The starting design is a helical minibinder of 63 residues, modelled against the GTP-binding protein Rheb homolog from Haliotis.

Target sequence: MNRESKITLNNDCCDHDELGSFHIAVCGDHGVGKRTLISKLKELWKETVDSVSTKTTYDAYGISDMGLAVTKRNTSRVSSLERVTVCDAYLLVYSLTDAASFQSVVAHRERLLDQHGIAVPIVFVANKVDIAGPTEKVDSVTRDLNITCQWEHGYVEVSAEDDVYIYKVIEQLVKHYTRVGPELRKGSSNA

Starting design: MDIEELKKKYPRAYERAMDFIEEFKGGPFLKGEVAAIIDRLKSSDNPRLRAAADLLYLLSKKE

Modelled complex:
Amino acid sequence: MNRESKITLNNDCCDHDELGSFHIAVCGDHGVGKRTLISKLKELWKETVDSVSTKTTYDAYGISDMGLAVTKRNTSRVSSLERVTVCDAYLLVYSLTDAASFQSVVAHRERLLDQHGIAVPIVFVANKVDIAGPTEKVDSVTRDLNITCQWEHGYVEVSAEDDVYIYKVIEQLVKHYTRVGPELRKGSSNA
Amino acid sequence: MDIEELKKKYPRAYERAMDFIEEFKGGPFLKGEVAAIIDRLKSSDNPRLRAAADLLYLLSKKE
């Protein structure tokens, strides 16, 4: 057993003296574009976080000084072993052209809430907007409202070639992470 | 319920509906697509989504 690799919520047990990484899990079925999205996020992280920091007040927790660390998860095959890794935020990626991929990330959301509590920062990412037809557009607005109004999570629509998708994804990650605060991400109130 | 009552009871649904109204007026959605969105939300068993449908309908009529 590797005791040094055990991960916990780190706001009470850690400080920022080494400028740690902002840790995200990128979750979704095979074929939704997780690998491409991760590559784009890593490529654009520093530039986009710097730009967001100059336009907003989202840098309250020193995120602009952090690199990006990513854990990739396949939600079509659920493994209880992956639940031991605690991340700062969770991306739930599905394809607009694949309704089953949406159901997979909805199920994964339920597992995240069970594991980490209702305050866990979650952002849904709808990929392949560039090939979505009229029916998928209506579905995506309906899903957006369900996600943002009922569940109060983030929602972004992207494509692999969309220059603005990393900006929107990163902005939503920062927004939902900072809204909760470090203490609440452990699943307990710091009241 | 009218817009003010819906806004007080469902403030997040109101905020998101306002965002979509701005997008509908300036964006690529056709009237038929907006109507389909409203119809789908009205059939939800979740009161926040039904409120979002009512808000989209009422706000779209104000123009």

All structures and outcomes here are computed predictions, untested by experiment.

Binder helices 2, 3 and 4 lie against a helical stretch of the target. The binder's Phe20, Phe29, Ile37, Leu41 and Leu49 cover a largely nonpolar strip formed by target Val138, Val141, Thr142 and Leu145. Around it, binder Arg16 pairs with target Asp144, Arg40 with Asp139, and both Arg12 and Arg48 with Glu152. Throughout, residues numbered above 63 are the target's and the rest are the binder's.

Arg12→Lys/Arg40→Leu leaves predicted binding essentially unchanged. The new side chains still touch Glu152 and Thr142, respectively, but both salt bridges disappear. A new one between Glu33 and Lys137 may compensate. The starting design remains the running best.

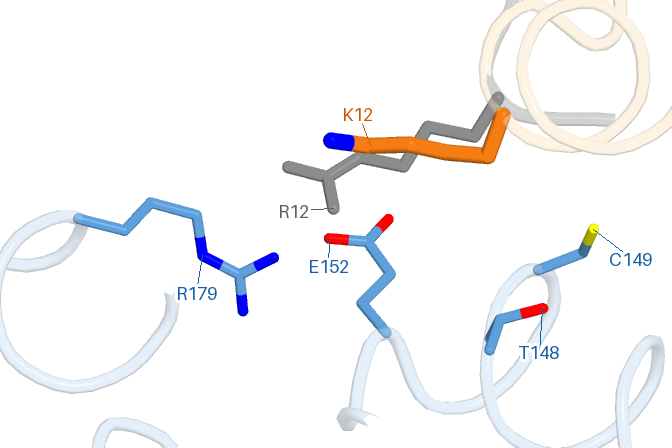
Arg12→Lys beside target Thr148, Cys149, Glu152 and Arg179, with the old side chain gray, the new one orange and target residues blue. Here and below, any dashes link polar atoms that lie close in one sampled model; the discussion ignores those that don't recur across predictions.

Phe20→Asn/Ala36→Met/Arg48→Phe/Leu56→Val ranks worse and is dropped. The model cannot place this binder confidently. Losing the Phe20 ring, which covered Val141, Asp144 and Leu145, is a plausible cause, though no substitution is isolated.

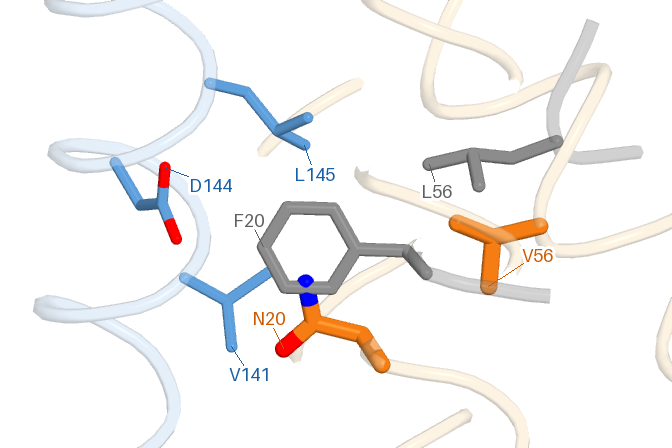
Phe20→Asn and Leu56→Val with target Val141, Asp144 and Leu145.

Ile37→Val/Arg48→Phe is predicted to be neutral and is not kept. Val37 retains Val138 and Val141 and also reaches Thr142. Phe48 finds no lasting partner, whereas arginine bonded to the Gln150 backbone and paired with Glu152.

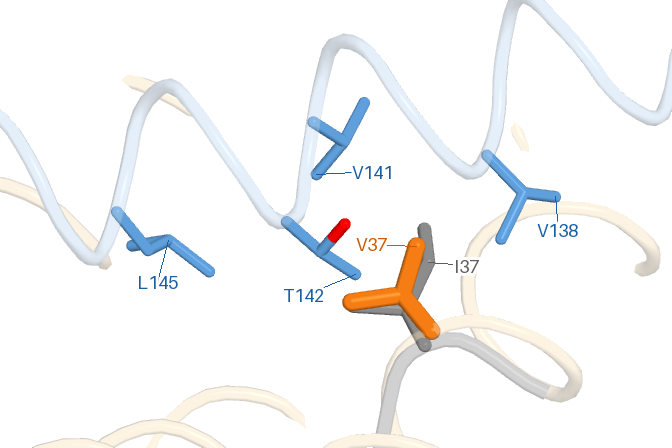
Ile37→Val among target Val138, Val141, Thr142 and Leu145.

Ile37→Val alone is predicted to bind more tightly and becomes the running best. Valine meets Val138 and Val141 just as isoleucine did, so the contacts do not explain the gain, although a shorter branched side chain may fit more comfortably. By comparison, Phe48 appears to have cancelled this benefit in the previous variant.

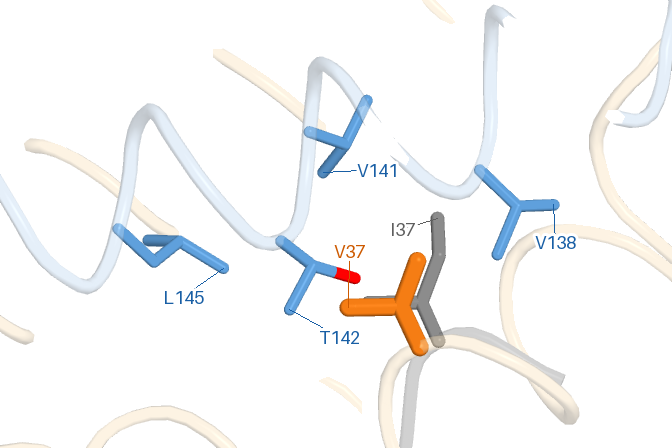
Ile37→Val as a single substitution, facing target Val138, Val141, Thr142 and Leu145.

Arg16→Gln/Phe20→Thr/Leu49→Phe/Leu56→Phe is far less likely to bind, by the model, and no reliable pose emerges. The variant removes the charge that paired with Asp144 and the ring over Val141, while enlarging the side chain against Asn146 and Gln150. Any of these could contribute.

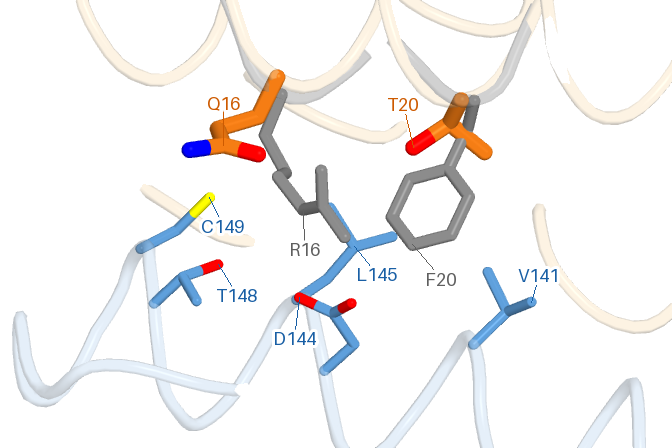
Arg16→Gln and Phe20→Thr laid onto the earlier design's pose, near target Val141, Asp144, Leu145, Thr148 and Cys149.

With Arg12→Phe/Glu23→Asp/Phe24→Met/Arg40→Gln, predicted binding is reduced. Phe12 rests against Glu152 and Arg179, and Gln40 hydrogen-bonds to Thr142, but the salt bridges from positions 12, 23 and 40 to Glu152, Lys137 and Asp139 are gone. Position 24 stays unengaged. The new contacts seem a poor exchange for the charge pairs.

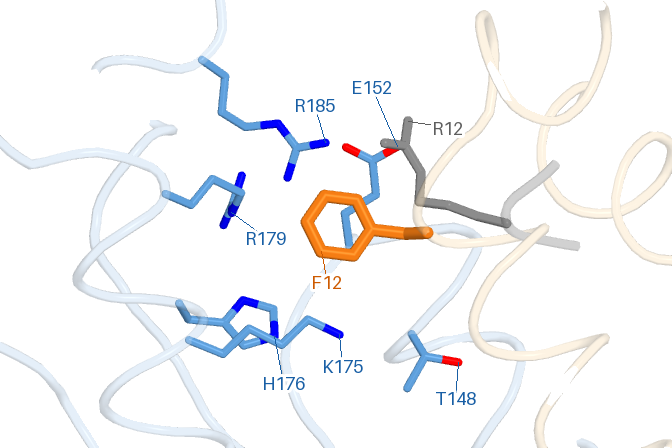
Arg12→Phe with nearby target residues, including Glu152, Lys175 and Arg179.

Arg12→Glu/Val37→Thr is predicted to bind more weakly. The reversed charge at position 12 leaves Glu152 for Lys175. Thr37 only grazes Val141 and Thr142, where valine sat against Val138 and Val141, and Arg40 loses its bridge to Asp139. Threonine resembles valine in shape, but its hydroxyl may suit this nonpolar patch poorly.

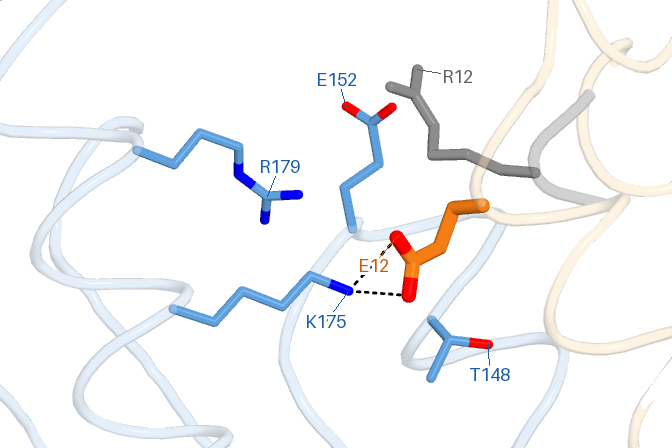
Arg12→Glu near target Thr148, Glu152, Lys175 and Arg179.

Arg16→Glu/Asn46→Glu ranks far worse, and the binder's placement becomes uncertain. Arg16 had paired with Asp144 and leaned on Leu145, while Asn46, in a loop, touched Gln150. A carboxylate facing Asp144 would probably be repelled, although the two effects cannot be separated.

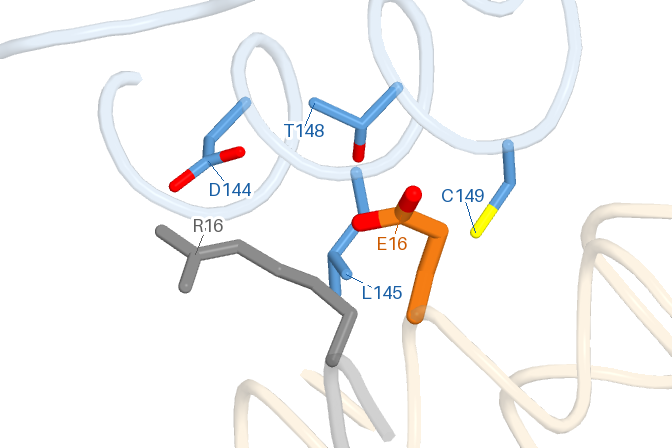
Arg16→Glu with target Asp144, Leu145, Thr148 and Cys149.

Ala36→Glu/Ser60→Thr is predicted to be beneficial, and both join Val37 in the running best. Glu36 touches Val138 as alanine did, and position 60, in helix 4, has no persistent target contact either way. Arg16 shifts its packing from Leu145 to Cys149. These small differences offer no clear explanation.

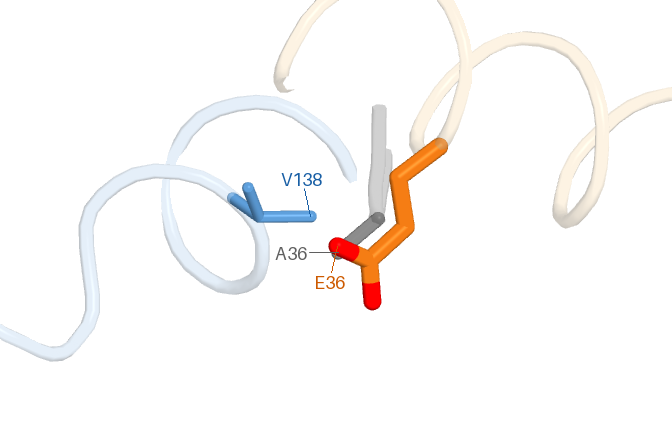
Ala36→Glu next to target Val138.

Phe20→Tyr/Glu33→Val improves predicted binding and is carried forward. Tyr20 keeps a ring on Val141 and adds a hydrogen bond to Asp144, while Arg16 takes over its contact with Leu145. Val33 touches Lys137 as well as Val138. Both make chemical sense: tyrosine can span the border between nonpolar and acidic surface, and valine matches Val138 better than a charged side chain should.

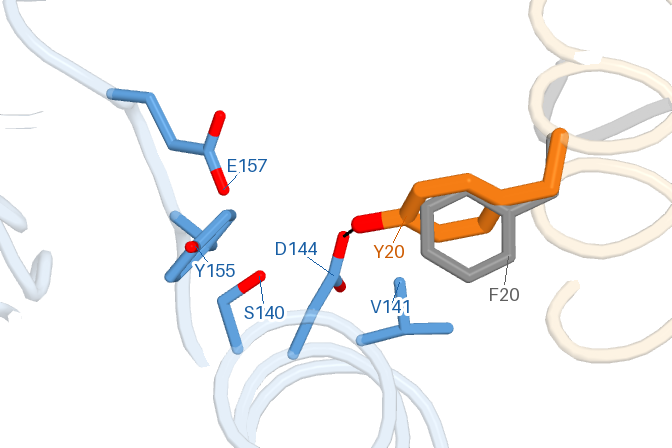
Phe20→Tyr, with the old binder laid onto the new pose, near target Ser140, Val141, Asp144, Tyr155 and Glu157.

Ala13→Tyr is predicted to be strongly deleterious. This helix 2 alanine only brushed Cys149. Tyrosine settles against it, but Arg16 and Arg48 both lose their packing there. The large ring probably crowds its neighbours, so the added contact comes at their expense.

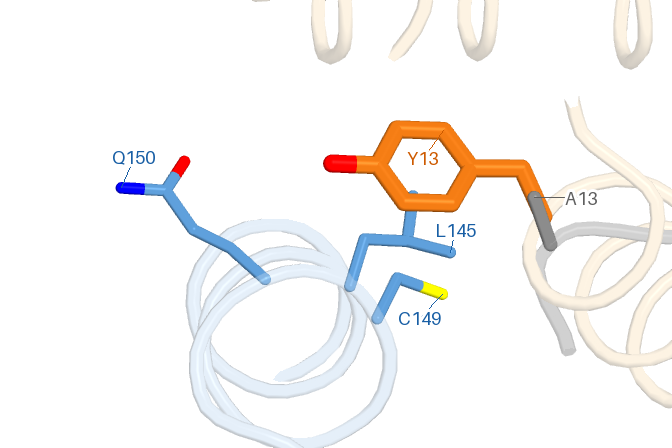
Ala13→Tyr beside target Leu145, Cys149 and Gln150.

Tyr20→Phe/Val33→Glu/Leu49→Met/Thr60→Ser sharply reduces predicted binding. Three of these restore starting residues: position 20 loses Asp144, position 33 loses Lys137, and position 60 remains off the interface. Met49 keeps leucine's contacts with Leu145, Asn146 and Gln150. The reversions are the likelier cause, though methionine may also carry a cost.

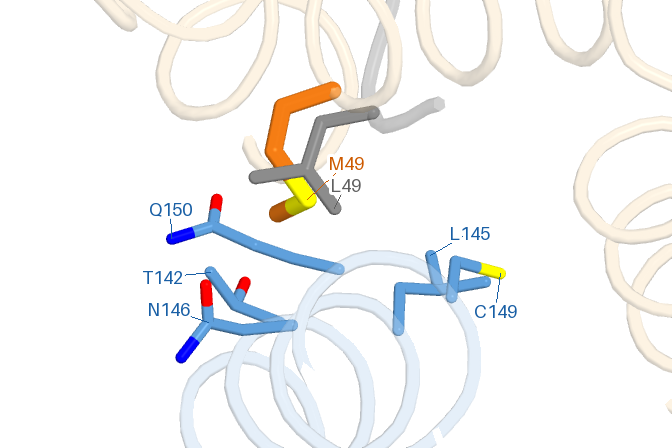
Leu49→Met among target Thr142, Leu145, Asn146, Cys149 and Gln150.

By the model, Ala53→Gly makes the design less likely to bind. Neither residue holds a contact with the target, so the interface gives no direct explanation. Glycine favors helices less than alanine does and may loosen helix 4.

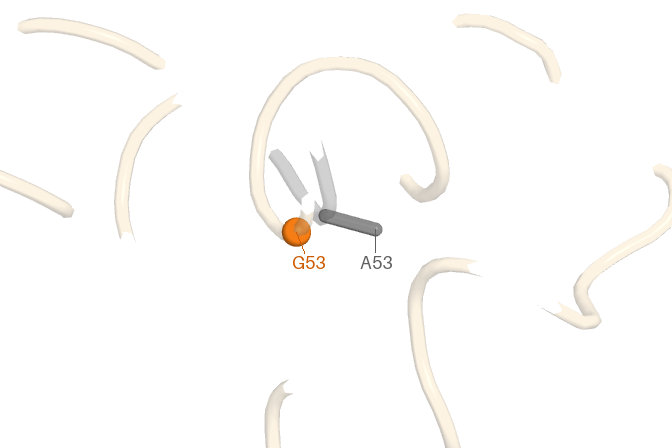
Ala53→Gly, with no target residue close enough to be drawn.

Arg16→Leu/Glu36→Trp/Arg40→Asp/Leu49→Ser is predicted to bind far more weakly, with no dependable pose. It removes the arginines that paired with Asp144 and Asp139, putting a like charge near the latter. It also adds bulk beside Val138 and replaces the leucine on Leu145 with a small polar residue. The damage may well be cumulative.

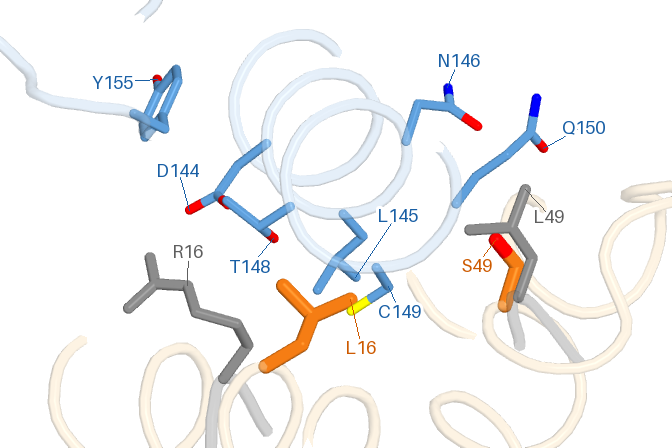
Arg16→Leu and Leu49→Ser laid onto the earlier design's pose, with target residues including Asp144, Leu145, Asn146 and Gln150.

Asp19→Met/Glu36→Pro/Arg48→Glu/Glu63→Asn ranks better and becomes the running best. Glu48 stays on Cys149 but gives up arginine's bonds to Gln150 and Glu152. Pro36 still touches Val138, Met19 just reaches Asp144, and Asn63 remains unengaged. Phe29 gains Pro134 and Lys137. That packing, or removing a negative charge near Asp144, may outweigh the lost bonds, but no single substitution can be credited.

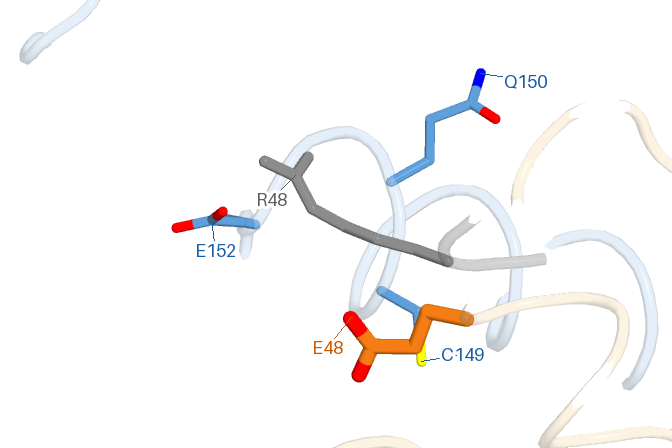
Arg48→Glu beside target Cys149, Gln150 and Glu152.

This variant is the best overall, ranking far above the start with a confidently predicted interface. It carries Asp19→Met/Phe20→Tyr/Glu33→Val/Ala36→Pro/Ile37→Val/Arg48→Glu/Ser60→Thr/Glu63→Asn.

Final design: MDIEELKKKYPRAYERAMMYIEEFKGGPFLKGVVAPVIDRLKSSDNPELRAAADLLYLLTKKN

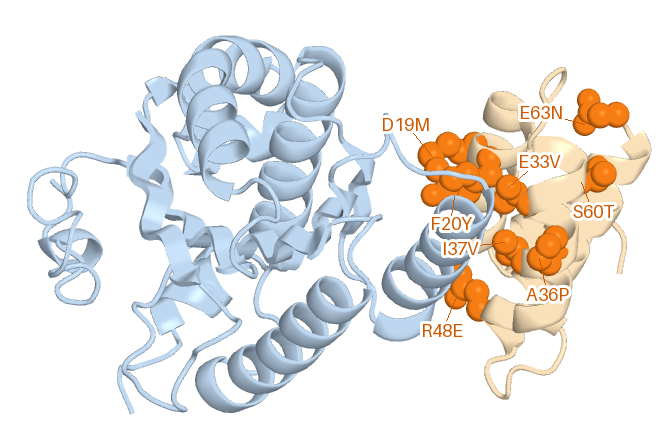
The final complex, with the target pale blue, the binder pale orange and side chains that differ from the start as orange spheres.

The predictions favor a binder that covers target Val138, Val141 and Leu145 with closely fitting nonpolar side chains: valine at 37, the only gain shown in isolation, along with valine at 33 and leucines at 41 and 49. Position 20 is best served by an aromatic ring, with tyrosine also bonding to Asp144. Around this strip, the favored designs keep arginines at 16, 40 and 12, facing Asp144, Asp139 and Glu152. Every variant lacking Arg16 ranks far worse, though each has other changes too, whereas Arg12 and Arg40 can be exchanged in one combination without predicted cost. Position 36 accepts varied side chains, and 48 need not be positive. The predictions argue against bulk at 13, phenylalanine at 48 and glycine at 53 and, less directly, against small polar residues on the nonpolar strip and acidic residues at 12, 16 or 40.